Scientist: What is the target, and where does the binder sit?

Colleague: It is a bacterial HIT domain-containing protein. A nanobody covers a site of largely hydrophobic strands and neighboring loops, dotted with histidines.

Scientist: Here is the target: MSAGEIPVEFVFESSNLFAIKDIAPQAPTHILIIPKAHHENAAELSVNAPGVLSEMHGAAAKIAVDLNLDGYRSVFNTGASAGQSVFHAHLHILSGRPFAWPPG

And the starting nanobody, numbered sequentially rather than by an antibody scheme: EVQLVESGGGLVQPGGSLRLSCAASGFTFSVYFMSWVRQAPGKGLEWIGRIYFGGVTKYNPSLKSLVTISRDNSKNTLYLQMNSLRAEDTATYYCATEYPSDSAPGFAYWGQGTTVTVSS

In silico complex, binder last:
Amino acid sequence: MSAGEIPVEFVFESSNLFAIKDIAPQAPTHILIIPKAHHENAAELSVNAPGVLSEMHGAAAKIAVDLNLDGYRSVFNTGASAGQSVFHAHLHILSGRPFAWPPG
Amino acid sequence: EVQLVESGGGLVQPGGSLRLSCAASGFTFSVYFMSWVRQAPGKGLEWIGRIYFGGVTKYNPSLKSLVTISRDNSKNTLYLQMNSLRAEDTATYYCATEYPSDSAPGFAYWGQGTTVTVSS
């Protein structure tokens, strides 16, 4: 981690969520959409706060329009075996390069 | 520049209480998870707990009954309240940031630490 500043600018903010650029981007555009309330993963989010989950995908669509994204991949990692290491739900939005199959 | 500065350490009697503070600057404090970590002399790092944006906390199960973590986003300050302190709680206590992304796991920034000594 450099000794310089790491500014965090909101790409999007609402009462229930915010979006920021990932500091370790895995694509030319890598944005995190994060609910303010704590839910460990998307599965818990879908049961306990489905409206917030819907808002997160809506935010992704708005960000895509605002940044003129040509297409994007939406990723939730659920559980350590799927690569989750931060146990607060966050939606990765990846864009700006070809995305292949298999994912990952 | 990012700075985390712990304070409030010192000598305390067994059974006593202590409140540590961590003053943060140089970043948007409210969008980082914050953790306390300690290192006893000659030992490895031991995670104490984490506090999320809205104040929800998670604790190391072995320490849960002894500690309370809180934050004041308006003052960019993280707190650790420790009660019923024992000699084994003697350690250097660090605050650290955690970035909310799987692509950047671990602690992004660390403070210099504050030393707590529990001794009669």
């Amino acid at each position: 981690m450099s000794a310089g500043e790491i500014p965090v600018e909101f790409v999007f903010e609402s009462s229930n969520l915010f979006a920021i650029k990932d500091i370790a981007p895995q694509a030319p555009t890598h944005i995190l959409i994060i609910p303010k309330a704590h839910h460990e993963n998307a599965a818990e989010l879908s049961v306990n706060a489905p409206g917030v989950l819907s808002e997160m995908h809506g935010a992704a669509a708005k960000i895509a329009v605002d940044l003129n994204l040509d297409g994007y991949r939406s990723v939730f990692n659920t559980g350590a075996s799927a690569g989750q290491s931060v146990f607060h739900a966050h939606l990765h939005i990846l864009s700006g390069r070809p995305f292949a199959w298999p994912p990952g | 520049e990012v700075q985390l500065v712990e304070s409030g350490g010192g000598l305390v009697q067994p059974g006593g209480s202590l409140r540590l503070s961590c003053a943060a600057s140089g970043f948007t404090f409210s969008v980082y998870f914050m953790s306390w970590v300690r290192q006893a002399p000659g030992k490895g790092l031991e995670w104490i707990g984490r506090i999320y944006f809205g104040g929800v906390t998670k604790y190391n199960p072995s320490l849960k009954s002894l500690v309370t973590i809180s934050r004041d986003n308006s003052k960019n300050t993280l707190y650790l309240q420790m009660n019923s302190l024992r000699a084994e709680d003697t350690a250097t206590y660090y605050c650290a940031t955690e970035y909310p992304s799987d692509s950047a796991p671990g602690f992004a920034y660390w403070g210099q630490g504050t030393t707590v000594t529990v001794s009669s």

Colleague: All structures and binding changes are computed, not measured, and reflect how a prediction model rates each variant's interface.

Scientist: In the binder's CDR2, G54 only grazes target K36. What does G54->D do?

Colleague: It is predicted to boost binding greatly, and this mutant becomes the incumbent, the base for further mutations. Aspartate rests against target A37 and H38 and hydrogen-bonds to the H38 backbone, probably anchoring the loop as glycine cannot.

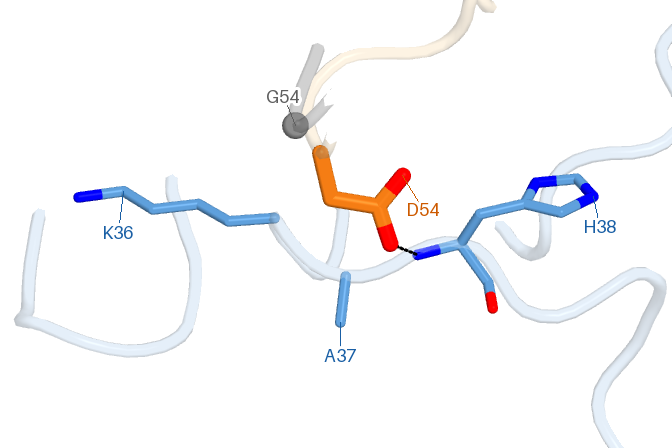
G54->D beside target K36, A37 and H38, with the old side chain gray, the new orange and target residues blue. These views use one predicted model apiece and draw its polar contacts as dashes; the description keeps to bonds found in a majority of the models.

Scientist: Nearby, binder Y52 lies against target H38 and H88. What about Y52->S?

Colleague: Predicted binding is sharply reduced, and no reliable pose emerges. Serine is probably too small to replace a ring spanning both histidines.

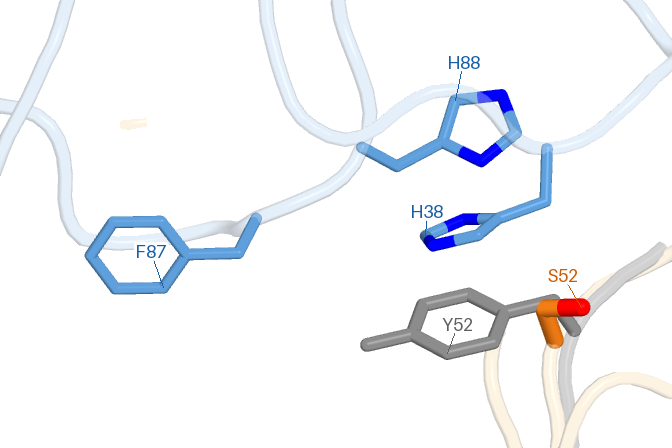
Y52->S near target H38, F87 and H88.

Scientist: In CDR1, V31 meets target V8, F10 and F18. How does V31->N fare?

Colleague: It underperforms in silico. Asparagine keeps both phenylalanine contacts, but it and binder T28 lose target V8. A polar amide likely suits this greasy patch poorly.

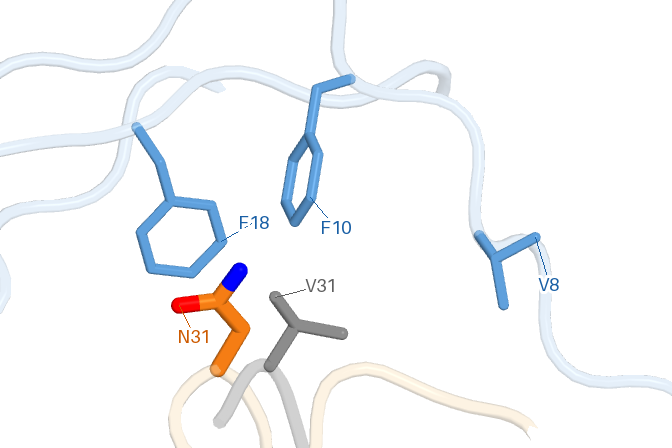
V31->N with target V8, F10 and F18.

Scientist: Suppose T28->V, at that contact with target V8, comes with D54->G, beside target A37 and H38?

Colleague: The calculation strongly disfavors the pair. Valine still touches V8, while glycine gives up the packing and backbone hydrogen bond. That loss is the likelier cause, given the earlier result at 54, though T28->V is never tested alone.

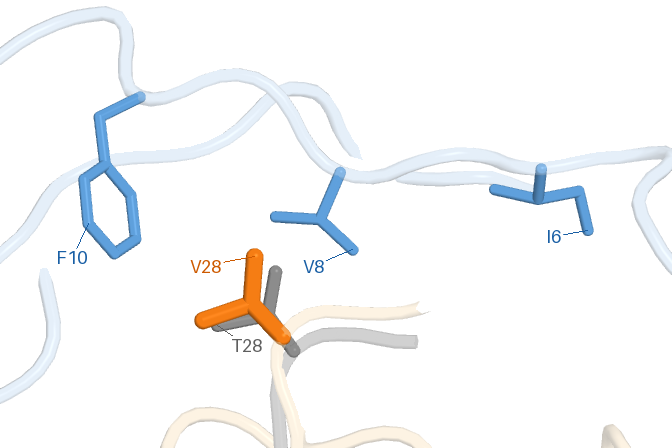
T28->V near target I6, V8 and F10.

Scientist: CDR2's V56 also leans on target H38. And V56->T?

Colleague: Predicted binding is essentially unchanged, so valine stays. The similarly shaped threonine keeps the contact, and its hydroxyl seems to add nothing.

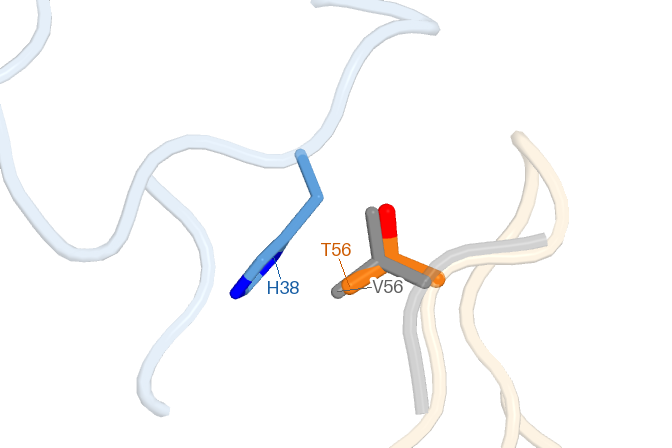
V56->T beside target H38.

Scientist: In CDR3, D102 touches target Q84 and hydrogen-bonds to N77, H90 and the backbone of S85 and V86. What happens with D102->H?

Colleague: It is predicted to diminish binding severely, with no dependable placement of the binder. A bulkier, mostly neutral ring presumably cannot reproduce the carboxylate's web of hydrogen bonds.

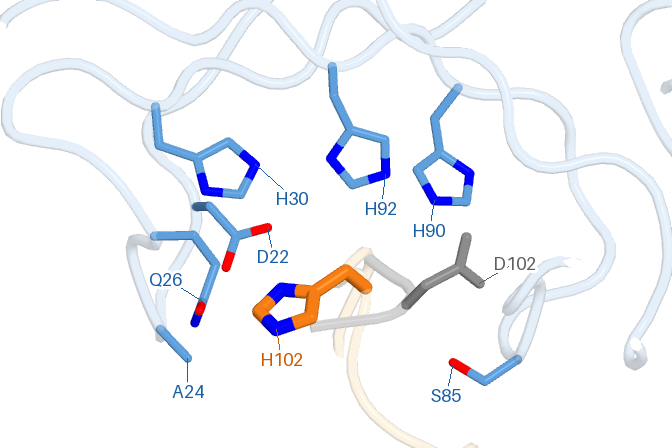
D102->H among target residues including D22, S85, H90 and H92.

Scientist: Along that loop, A104 contacts target I23. What of A104->F?

Colleague: The calculation rates it about level, and alanine is retained. The ring finds only the same isoleucine, so extra bulk apparently buys little.

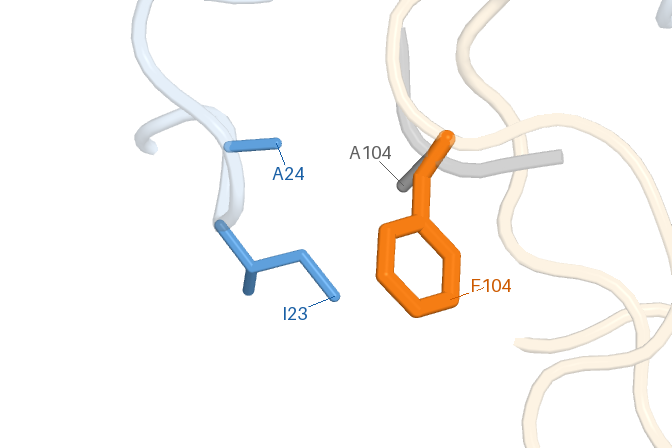
A104->F near target I23 and A24.

Scientist: A108, also in CDR3, has no lasting contact with the target. How does A108->G do?

Colleague: Predicted binding is improved, and G108 joins D54 in the incumbent. Glycine makes no lasting contact either, so contacts don't explain the gain. Its flexibility might help the loop settle.

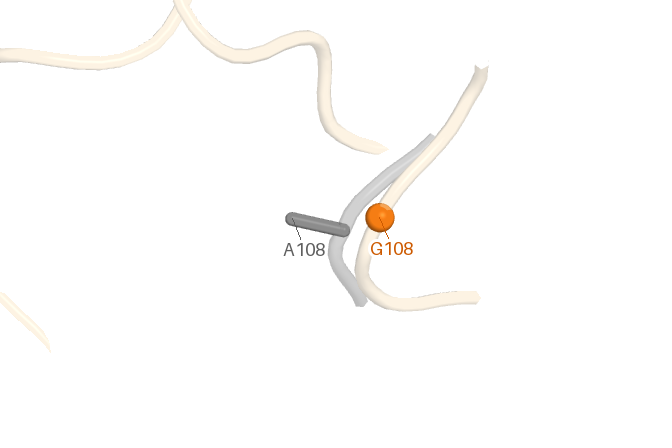
A108->G, with no target residue close enough to draw.

Scientist: Consider Y52->F, against target H38 and H88, with Y99->H. In CDR3, Y99 touches target I20, I23 and L32 and hydrogen-bonds to the backbone of K21 and I23.

Colleague: This mutant underperforms badly in silico. F52 keeps both histidines, whereas H99 retains only its packing against I23. That points toward position 99, although the two effects aren't separated.

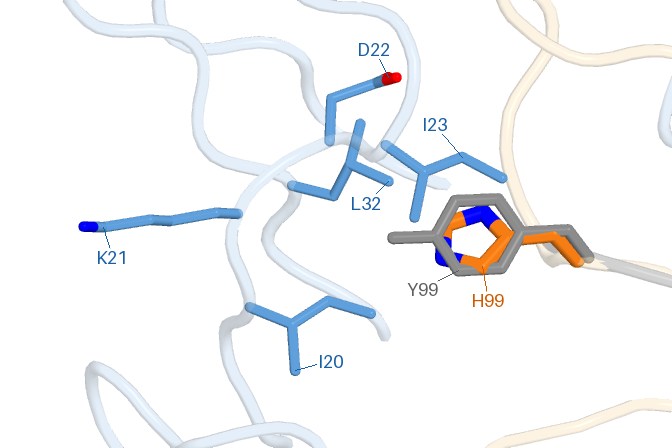
Y99->H with target I20, K21, D22, I23 and L32.

Scientist: What if that tyrosine changes by Y99->W, alongside S101->R? Binder S101 hydrogen-bonds to target D22 and touches L32.

Colleague: Predicted binding falls steeply. There is no trustworthy pose to inspect. Two larger side chains may crowd CDR3 out of its site, but neither can be blamed alone.

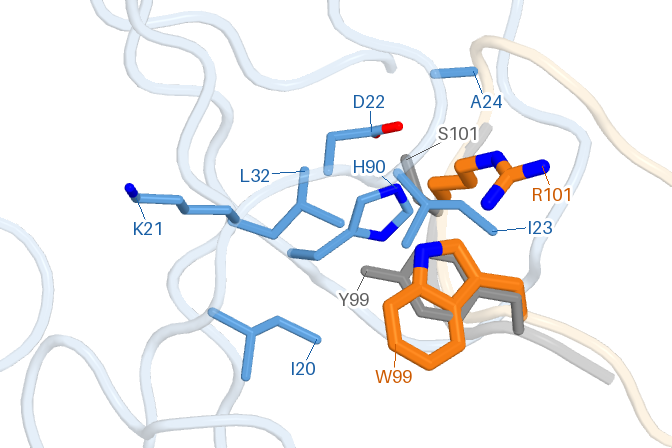
Y99->W and S101->R near target residues including I20, D22, I23 and L32.

Scientist: CDR1's F33 sits against target V86 and H88, and CDR3's S103 hydrogen-bonds to target D22. What about F33->W with S103->P?

Colleague: They are heavily disfavored by the calculation, and the pose is uncertain. Tryptophan may be too large, while proline removes a hydroxyl and constrains the backbone. Either could be responsible.

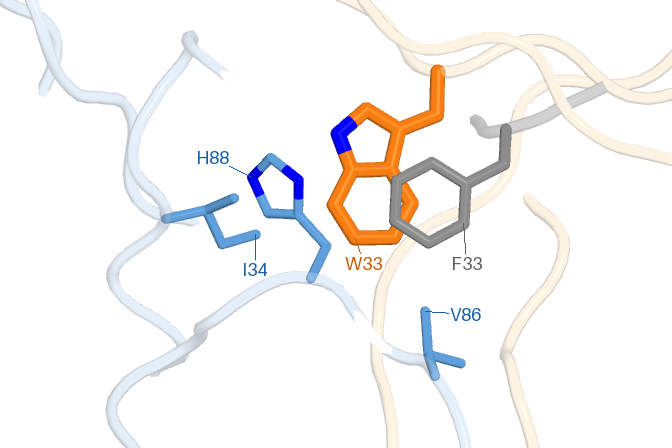
F33->W beside target I34, V86 and H88.

Scientist: CDR2's K58 forms a salt bridge with target E40 in the starting design but only brushes it in the incumbent. And K58->E?

Colleague: Predicted binding is reduced. Glutamate merely skims target H38, and binder T28 loses its packing and backbone hydrogen bond with target V8. Repulsion from E40 is a plausible cause.

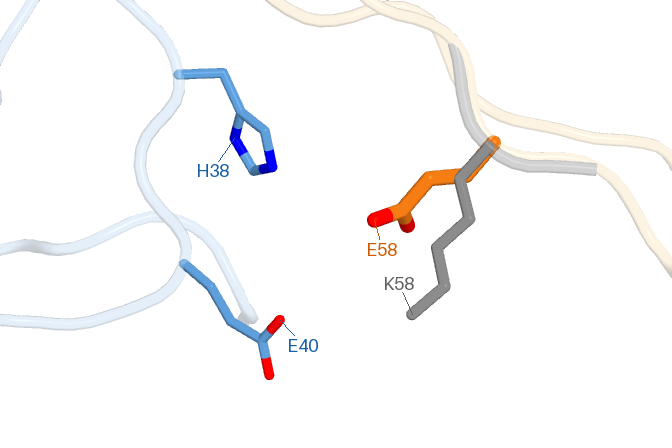
K58->E near target H38 and E40.

Scientist: Back at the patch of target V8, F10 and F18, what does V31->L do?

Colleague: The calculation disfavors it. Leucine keeps all three contacts and binder Y32 gains V8, but T28 lets go of V8. The longer side chain may shift CDR1.

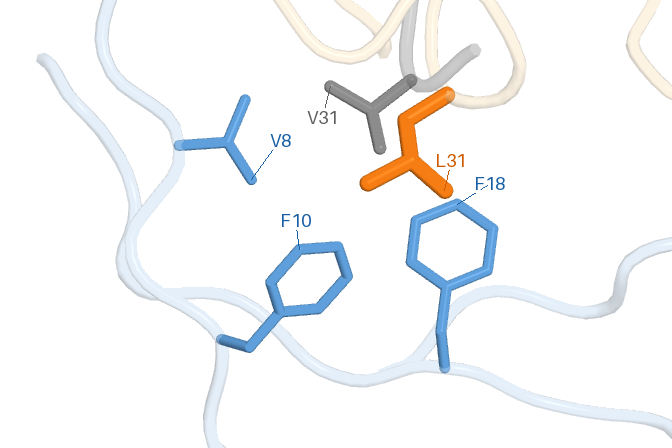
V31->L with target V8, F10 and F18.

Scientist: And V31->W, against those same three residues?

Colleague: It also underperforms in silico. Tryptophan reaches F10 and F18, but both it and binder T28 lose V8, while binder D102 gains a hydrogen bond to target S85. Fit seems to matter beyond hydrophobicity.

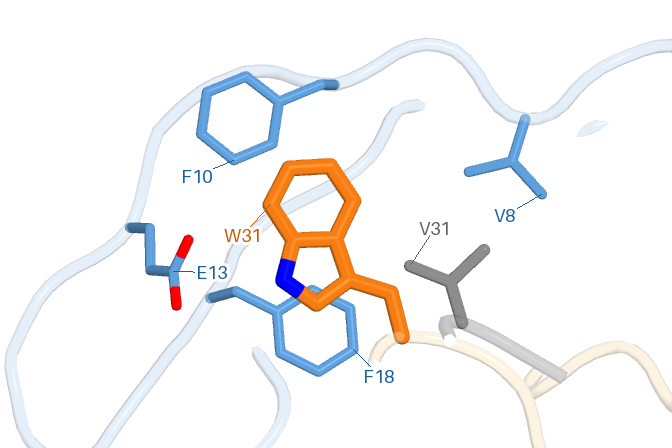
V31->W near target V8, F10, E13 and F18.

Scientist: How about S103->I, at the serine that bonds to target D22?

Colleague: It is predicted to diminish binding. Isoleucine touches target D22, A24, Q26, H30 and H92, and contacts appear elsewhere, but the serine's hydrogen bond is gone. Added packing probably cannot pay for placing hydrocarbon in such polar surroundings.

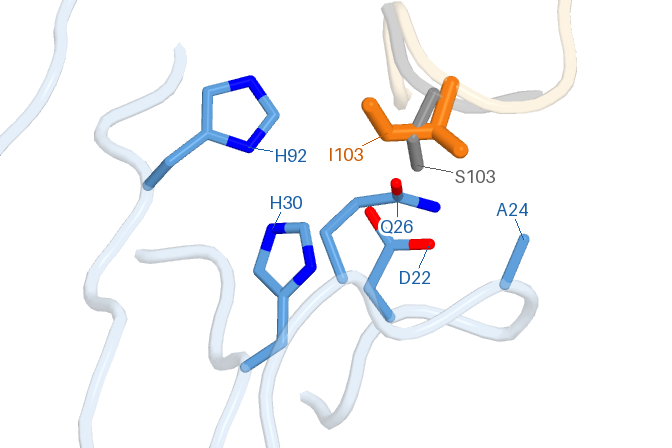
S103->I among target D22, A24, Q26, H30 and H92.

Scientist: CDR3's P100 rests on target I34. What follows from P100->T?

Colleague: Predicted binding drops. The threonine's backbone bonds to target H90, but binder Y99 loses target I20 and its bonds to the K21 and I23 backbone. Proline's rigidity may hold its neighbor in position.

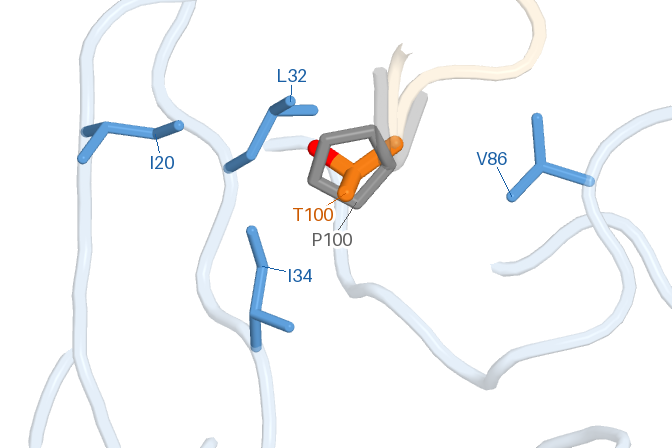
P100->T near target I20, L32, I34 and V86.

Scientist: And S101->W, where serine meets target D22 and L32?

Colleague: That mutant falls far behind in silico. Tryptophan lies against target I20, I23 and L32 but forfeits the D22 bond. Binder Y99 also loses its bond to target K21, and T28 its hold on V8. This position seems to need something small and polar.

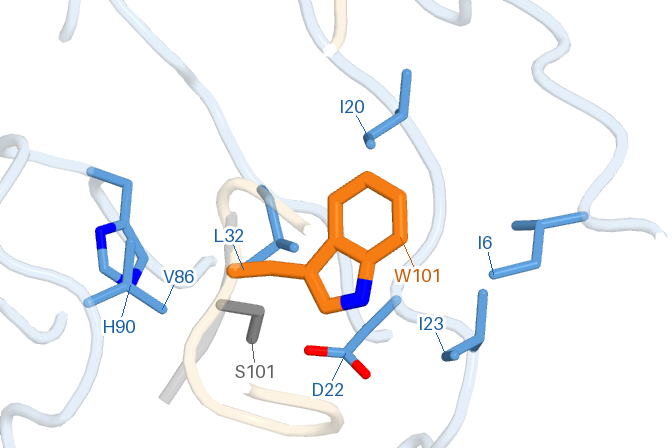
S101->W among target residues including I20, D22, I23 and L32.

Scientist: What about V31->L together with F53->L? The valine contacts target V8, F10 and F18, and CDR2's F53 contacts target F18, I34 and H88.

Colleague: The pair outperforms the incumbent in silico and replaces it. L31 meets target F10, E13 and F18, while L53 meets F18 and K36. Binder Y32 gains target V8 and F10, and Y99 gains V8, although T28 loses V8 and F33 loses target V86. Since V31->L alone is disfavored, the leucines may fit jointly around F18, or F53->L, untested alone, may supply the gain.

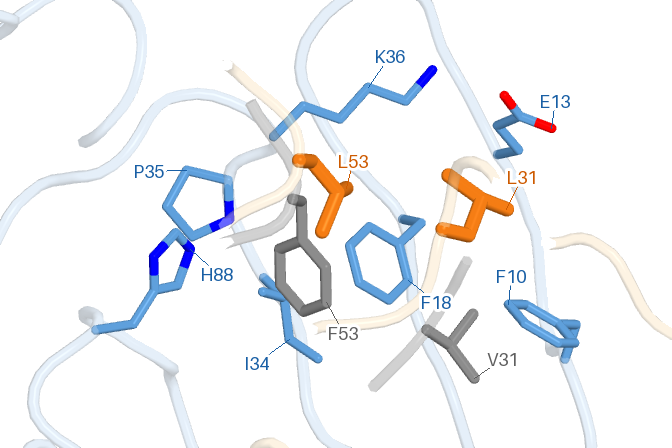
V31->L and F53->L near target residues including F10, E13, F18 and K36.

Scientist: Which design comes out best overall?

Colleague: The one carrying V31->L, F53->L, G54->D and A108->G. It has a confidently modelled interface and is predicted to bind far better than the start.

Its sequence is: EVQLVESGGGLVQPGGSLRLSCAASGFTFSLYFMSWVRQAPGKGLEWIGRIYLDGVTKYNPSLKSLVTISRDNSKNTLYLQMNSLRAEDTATYYCATEYPSDSAPGFGYWGQGTTVTVSS

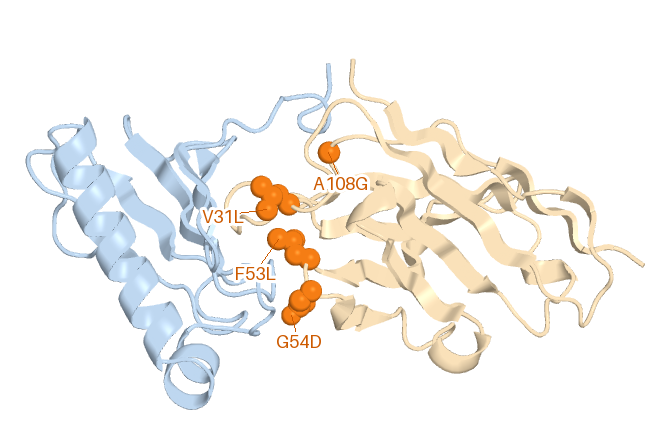
The whole final complex, with the target pale blue, the binder pale orange and side chains that differ from the start as orange spheres.

Scientist: So what does this target want from a binder?

Colleague: The predictions favor a CDR3 with precise polar contacts: aspartate at 102 for target N77, H90 and the S85 and V86 backbone, and serines at 101 and 103 for target D22. Proline suits 100. Tyrosine appears to suit 99, where it ends up against target V8 and I23 and bonded to the A3 and I6 backbone. Glycine is preferred at 108, despite making no lasting contact.

In CDR2, they favor an aromatic ring at 52 against target H38 and H88, aspartate at 54 for the H38 backbone, and lysine over glutamate at 58, near target E40. Leucines at 31 and 53, taken together, suit the hydrophobic patch around target F18. Binder positions 56 and 104 tolerate the mutations tried.

They argue against shrinking 52, putting asparagine or tryptophan at 31, and trading the hydrogen bonds at 101 to 103 for bulk, even when the larger side chain touches more of the target.